Point mutations in a nanobody designed against a bacterial anti-sigma factor antagonist

The starting design was a 126-residue nanobody (VHH) that sat with its CDR2 along the N-terminal strand of the target, a bacterial anti-sigma factor antagonist. All structures and outcomes here were computed, and statements about binding reflect predicted interface quality, untested by experiment.

Target sequence: MKCVRTDRENDLRLQIEGSLDALTARDIRPILDEVVSVKPKLVTVDLQALTSIDSSGVGALVSLFKRVKADGGQVVVVGAHEQPLAVLRVLKLDRILGL

Starting nanobody: AVQLQASGGGFVQPGGSLRLSCAASGFTLSDYSMGWFRQAPGKEREFVSAIDRNAVIIYYADSVKGRFTISRDNSKNTVYLQMNSLRAEDTATYYCARYRSPSNPYHLRAENYDVWGQGTQVTVSS

Predicted starting complex, target first:
Amino acid sequence: MKCVRTDRENDLRLQIEGSLDALTARDIRPILDEVVSVKPKLVTVDLQALTSIDSSGVGALVSLFKRVKADGGQVVVVGAHEQPLAVLRVLKLDRILGL
Amino acid sequence: AVQLQASGGGFVQPGGSLRLSCAASGFTLSDYSMGWFRQAPGKEREFVSAIDRNAVIIYYADSVKGRFTISRDNSKNTVYLQMNSLRAEDTATYYCARYRSPSNPYHLRAENYDVWGQGTQVTVSS
């Protein structure tokens, strides 16, 4: 699992690669905390390279969404496909995260 | 003594590639996030890329994303910066640095790095 952050003029982009699960979600918590502390107006979470997600991974994304929104920002998710997209749709998170 | 030594710079044509190395001594690289910064003459030092202890979290400046790749080899106590598709605007002295721990979460800010290498010159001639 790898998480790549790029700060762009209009958004802060996080590209998550591999699997986001109970084992790997803890590894990205520091970058998620750092992103929240910046108080971004827009965070784009790119899941194009994500191959699998479980409930722990979904929880990490929801937590990011809630914390950024609490500071007046927005989180959008792009690039989800196959298993991660199916999981997000079953949990009805596709509309909240802008899928 | 804690030291960082950057090497691998040189003269290259636009579109070319270089690989920079940053060798650490006096501390265990695997305990620290590491970063690359650059400074062109007459300009402020700017953030290029950073990598966390486990190579799980990676940061890129927008200007280098997709062209530069940061990596680390903790067994060699070394961080690398692979620079592809080089442009004249990439001409600068490149510095590697060790992230301060426990510090502010802003890996993009030079003030959050506590050990700096001497730098290696990269010159891209159009």

Numbering runs sequentially along each chain and follows no antibody scheme. The nanobody's Val56, Ile58 and Tyr60 paired backbone to backbone with target Cys3 and Arg5, as neighbouring strands do in a sheet. Between them, Ile57 and Tyr59 reached the target helix carrying Ile31 and Glu34. From CDR3, Pro105, Tyr106 and His107 gathered around that glutamate, while Leu108 met target Asp7. Framework residues Asp62 and Lys65 rested against target Arg8 and Thr6, respectively. Each nanobody mutant was made from, and compared with, the best design so far, called the baseline.

1. Val56 to Asp, in CDR2, was predicted to be strongly deleterious. The valine had lain against target Met1 while its backbone bonded to Cys3, and the mutant could not be placed reliably on the target. Aspartate is a poor strand former and costly to remove from water, either of which could have upset the pairing.

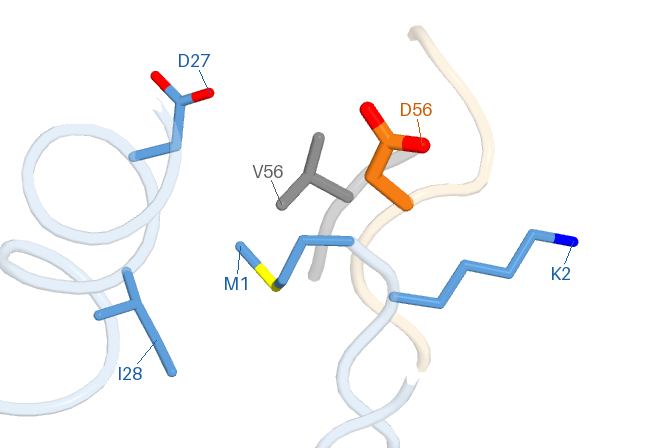
Val56 to Asp, with the old side chain in gray, the new one in orange, and target Met1, Lys2, Asp27 and Ile28 in blue. In every panel, a dashed line is a polar contact in that particular model; the text goes by what most predictions agree on, which may be fewer bonds.

2. With Tyr59 to Arg, also in CDR2, predicted affinity fell sharply. The tyrosine had spanned target Arg5, Ile31 and Glu34, hydrogen bonding to the glutamate. Arginine might in principle pair with Glu34, but no convincing complex formed, perhaps because a charged group suited neither the nonpolar Ile31 nor the positive Arg5.

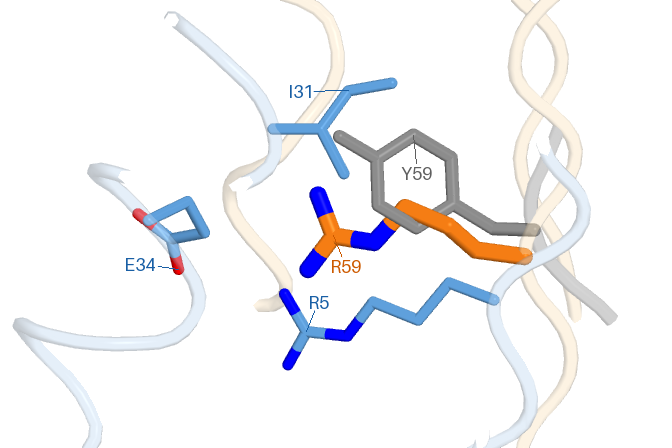
Tyr59 to Arg, beside target Arg5, Ile31 and Glu34.

3. His107 to Phe, in CDR3, was expected to give a much weaker binder. The histidine had hydrogen bonded to target Glu34, whereas the mutant had no well-defined binding mode. Phenylalanine keeps a flat ring but lacks the nitrogens, suggesting that the polar contact mattered here.

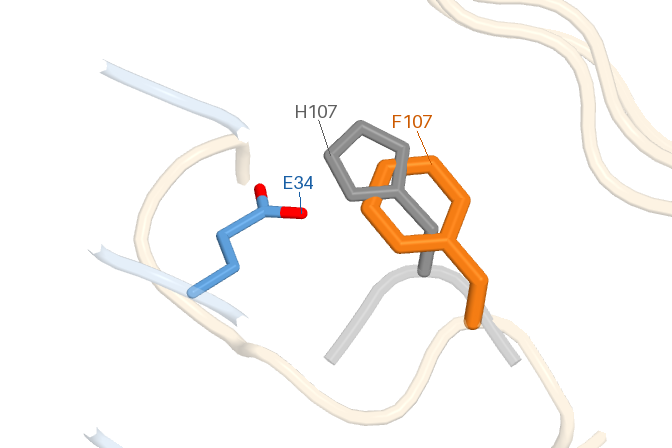
His107 to Phe, shown with target Glu34.

4. Changing Val56 to Glu lowered predicted affinity greatly. The valine's contacts with target Met1 and Cys3 gave way to an uncertain placement of the whole nanobody. Glutamate is longer than aspartate and more comfortable in a strand, so their shared charge seemed the likelier problem, particularly with target Asp27 nearby.

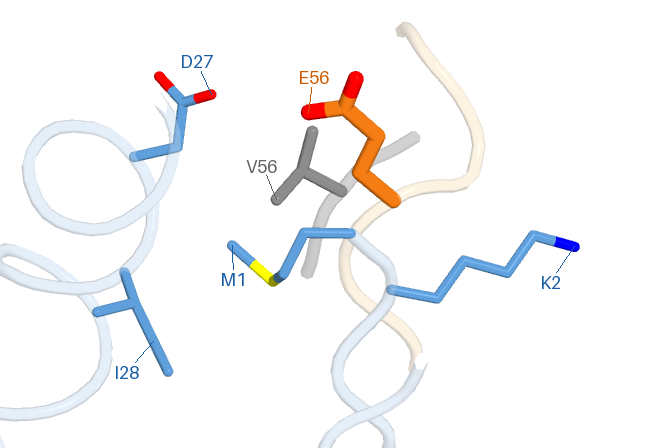
Val56 to Glu, near target Met1, Lys2, Asp27 and Ile28.

5. Tyr59 to Asp was predicted to be highly deleterious. No dependable complex remained to compare with the tyrosine's contacts at target Arg5, Ile31 and Glu34. Aspartate probably offered too little nonpolar surface for Ile31 and brought a like charge close to Glu34.

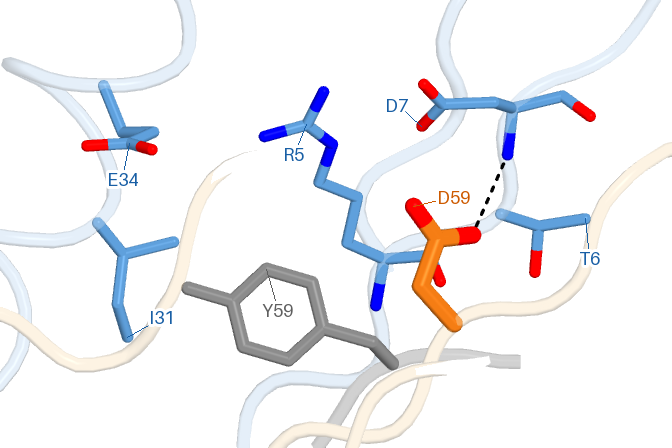
Tyr59 to Asp, with target Arg5, Thr6, Asp7, Ile31 and Glu34.

6. The Tyr59 to His mutant was expected to be a far weaker binder. Histidine is aromatic and can hydrogen bond, yet it did not reproduce the tyrosine's bridge between the target strand and helix in any trustworthy model. Its ring may have been too polar to lie against target Ile31.

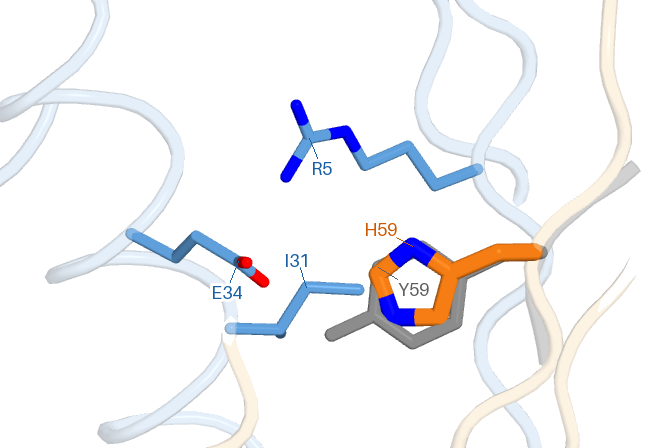
Tyr59 to His, alongside target Arg5, Ile31 and Glu34.

7. Predicted affinity dropped steeply with Ile57 to Trp, in CDR2. The isoleucine had made a hydrophobic contact with Ile31 on the target helix, and the mutant found no settled position. Since tryptophan is also hydrophobic, the bulk of its rigid indole was the more plausible cause.

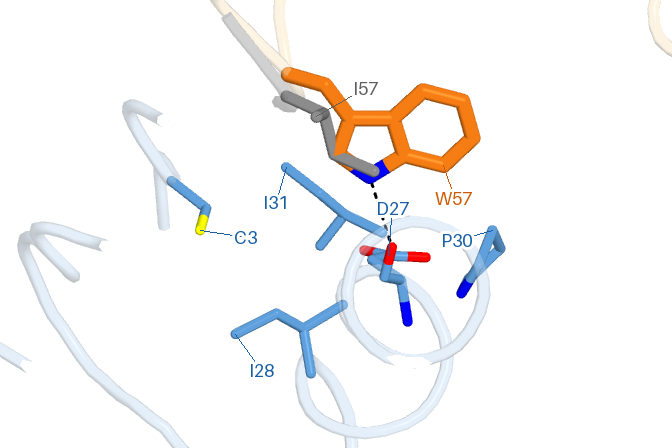
Ile57 to Trp, among target Cys3, Asp27, Ile28, Pro30 and Ile31.

8. Pro102 to Lys, in CDR3, was predicted to be beneficial, and this mutant became the baseline. Neither residue touched the target consistently, so the contacts did not explain the gain. Removing the proline's backbone constraint may have let the loop adjust, although that is conjecture.

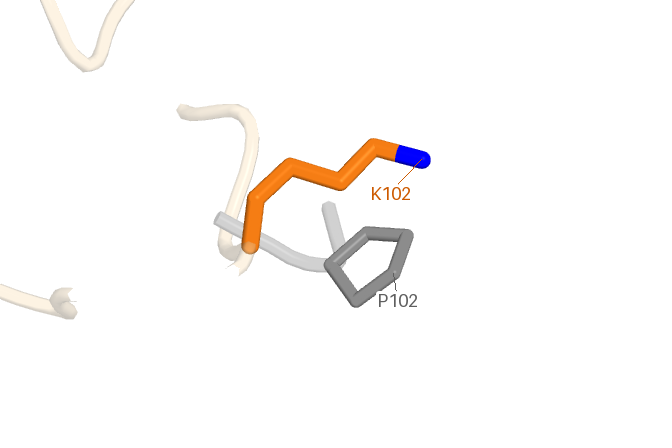
Pro102 to Lys, with no target residue close enough to be drawn.

9. Tyr59 to Asp, now on the Lys102 background, again caused a large fall in predicted affinity. The tyrosine had still bridged target Arg5, Ile31 and Glu34, and aspartate again left the complex unresolved. The change in CDR3 had apparently done nothing to relax the demands on this position.

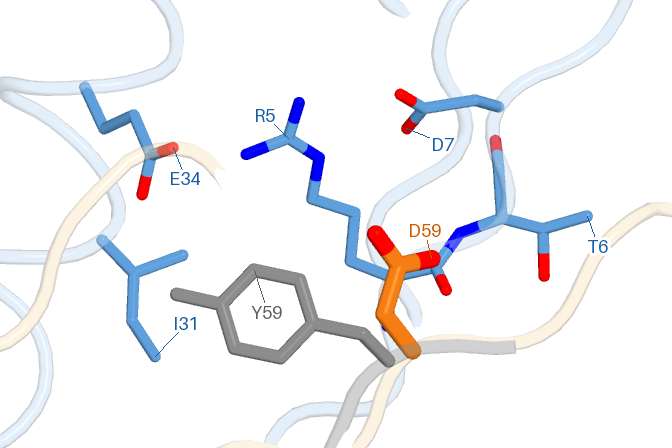
Tyr59 to Asp, next to target Arg5, Thr6, Asp7, Ile31 and Glu34.

10. Ile58 to Leu, in CDR2, was expected to make a much weaker binder. Ile58 had occupied the middle of the paired strand, its backbone bonded to target Cys3 and Arg5 and its side chain against Lys2. The mutant could not be positioned with confidence. Leucine is the same size but branches farther from the backbone, so the loss may reflect the greater strand preference of beta-branched isoleucine.

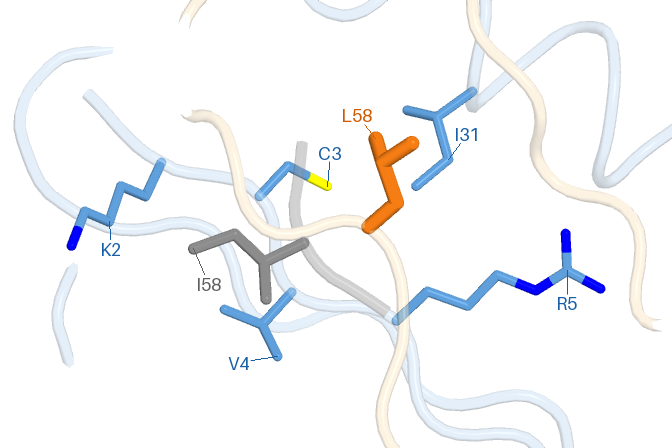
Ile58 to Leu, laid onto the earlier design's pose, with target Lys2, Cys3, Val4, Arg5 and Ile31.

11. Mutating Tyr59 to Asn was predicted to be severely deleterious. The packing across target Arg5, Ile31 and Glu34 was replaced by no credible arrangement. Asparagine is uncharged, so charge alone could not account for the losses at this position, and a shortage of hydrophobic surface fitted them better.

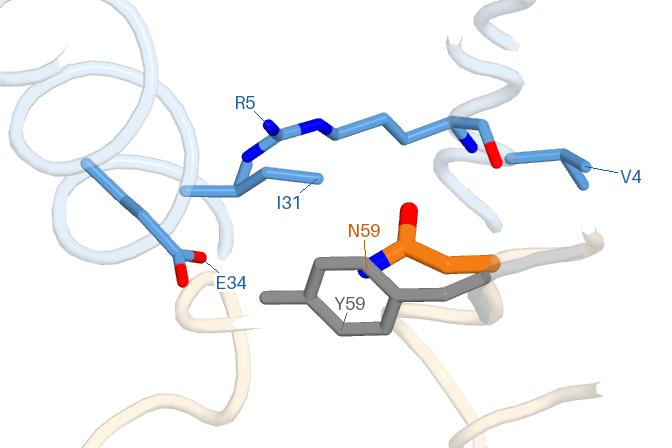
Tyr59 to Asn, superimposed on the earlier design's pose, with target Val4, Arg5, Ile31 and Glu34.

12. Tyr59 to Leu was predicted to be roughly neutral, and the baseline kept its tyrosine. Leucine stayed against target Arg5 but gave up the contacts with Ile31 and Glu34, including the hydrogen bond. Set beside the arginine, aspartate, histidine and asparagine mutants, this suggested that the main requirement was a sizeable hydrophobic group, possibly to cover the aliphatic part of Arg5.

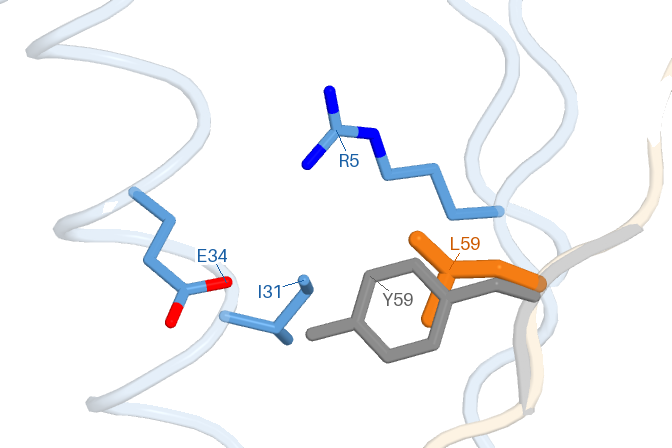
Tyr59 to Leu, shown with target Arg5, Ile31 and Glu34.

13. With Ala55 to Asp, in CDR2, predicted affinity fell a long way. The alanine had only grazed target Lys2, and although an aspartate might have formed a salt bridge there, the mutant gave no reliable complex. So slight a contact explained little, and the cause may have lain in the conformation of CDR2 itself.

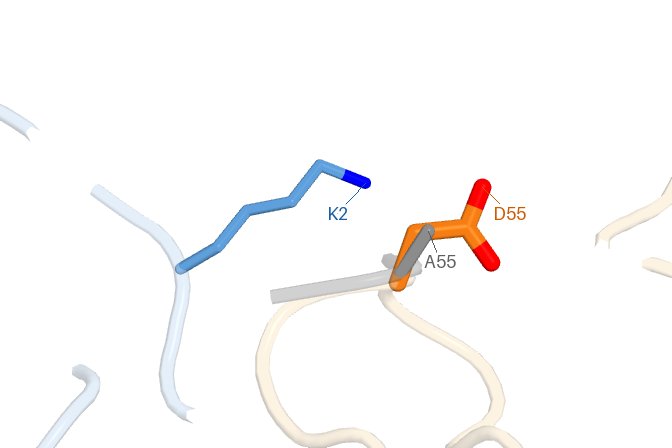
Ala55 to Asp, near target Lys2.

14. Val56 to Ile raised predicted affinity and was carried forward with Lys102. In the baseline, the valine's only steady contact had been its backbone bond to target Cys3. Isoleucine preserved that bond and also packed against Asp27 on the target helix. The extra carbon probably added reach while retaining the beta branching that suits a strand.

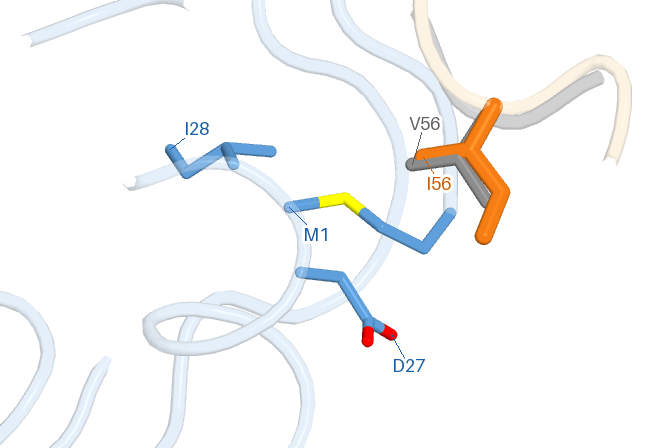
Val56 to Ile, beside target Met1, Asp27 and Ile28.

15. The Ile58 to Pro mutant was expected to be a far weaker binder. Where isoleucine had touched target Lys2 and paired with Cys3 and Arg5, proline left no clear mode of binding. It has no backbone amide hydrogen to donate, so it most likely broke the strand pairing at its centre.

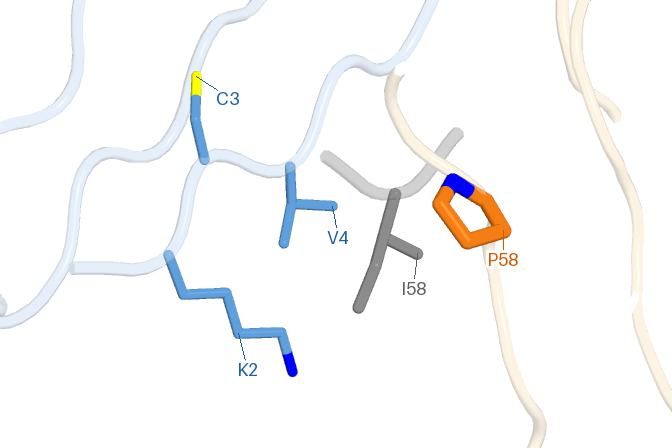
Ile58 to Pro, with target Lys2, Cys3 and Val4.

16. Ala55 to Tyr was predicted to be strongly deleterious. The nanobody still docked, and tyrosine, like alanine, merely brushed target Lys2. Farther along, Ile57 gained a contact with target Cys3, but Ile58 lost its packing on target Lys2 and Tyr59 its packing on target Ile31. Together with the aspartate result, this hinted that residues larger than alanine disturb how CDR2 sits.

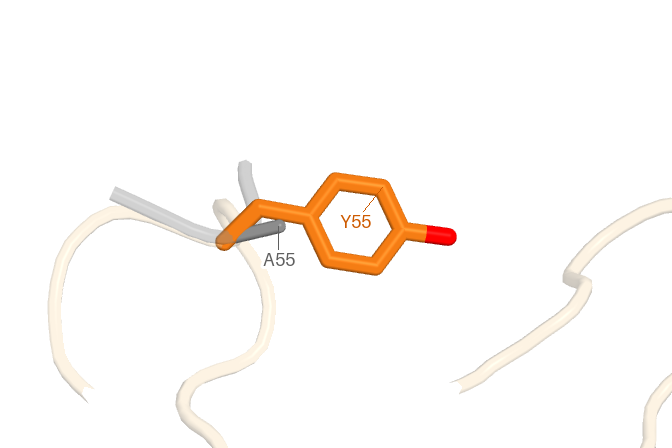
Ala55 to Tyr, with no target residue near enough to be shown.

17. Replacing Ile56 with Trp sent predicted affinity sharply down. The isoleucine had rested on target Asp27 with its backbone bonded to Cys3, while the mutant's position was indeterminate. Hydrophobicity alone was evidently not enough, and a site that accepted one more carbon may have had no room for an indole.

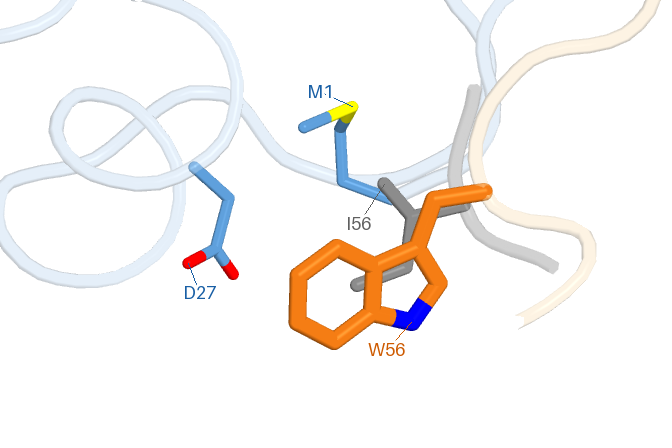
Ile56 to Trp, alongside target Met1 and Asp27.

18. Tyr106 to Asn, in CDR3, was expected to give a much stronger binder, and it joined Ile56 and Lys102 in the baseline. The tyrosine had lain against target Val38 and made a backbone hydrogen bond to Glu34. Asparagine instead hydrogen bonded to target Arg5, and the nanobody's Leu108 gained packing on the same arginine. The small polar side chain may have let CDR3 close in on the strand already held by CDR2.

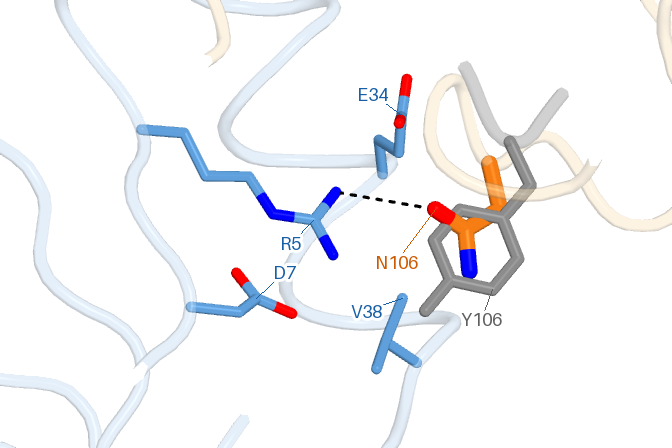
Tyr106 to Asn, among target Arg5, Asp7, Glu34 and Val38.

19. Ile57 to Leu left predicted affinity about unchanged and was not kept. Leucine retained the contact with target Ile31 and added Ile28 and Pro30, while the nanobody's Ile58 picked up target Val4. The broader packing brought no predicted advantage, suggesting that either medium-sized aliphatic residue fitted a spot where tryptophan had not.

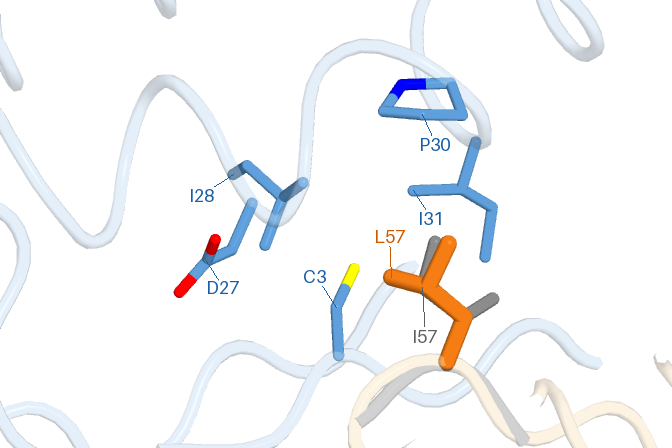
Ile57 to Leu, with target Cys3, Asp27, Ile28, Pro30 and Ile31.

The best design overall was mutant 18, which combined Val56 to Ile, Pro102 to Lys and Tyr106 to Asn. Its interface was modelled with confidence, and it was expected to be a far stronger binder than the starting nanobody.

Final nanobody: AVQLQASGGGFVQPGGSLRLSCAASGFTLSDYSMGWFRQAPGKEREFVSAIDRNAIIIYYADSVKGRFTISRDNSKNTVYLQMNSLRAEDTATYYCARYRSKSNPNHLRAENYDVWGQGTQVTVSS

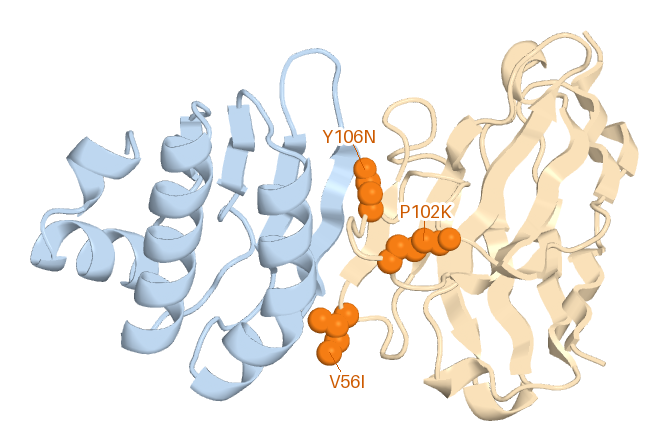
The whole final complex, with the target in pale blue, the nanobody in pale orange and the side chains that differ from the start as orange spheres.

Taken together, the predictions favored a binder that pairs residues 56, 58 and 60 with the backbone of target Cys3 and Arg5 and lays hydrophobic side chains across the strand and adjoining helix. Isoleucine was the preferred residue among those tried at 56 and 58, isoleucine or leucine served at 57, and tyrosine or leucine at 59. The framework extended this surface in the final model, where Asp62 formed a salt bridge with target Arg8, though no mutant tested its contribution.

In CDR3, the predictions favored compact hydrogen-bonding side chains, with Asn106 directed at target Arg5 and His107 at target Glu34. They also preferred lysine to proline at 102, despite its lack of a steady contact. The changes to avoid, by the same predictions, were aspartate or tyrosine in place of Ala55, acidic residues at 56, tryptophan at 56 or 57, proline or even leucine at 58, charged or small polar residues at 59, and phenylalanine at 107.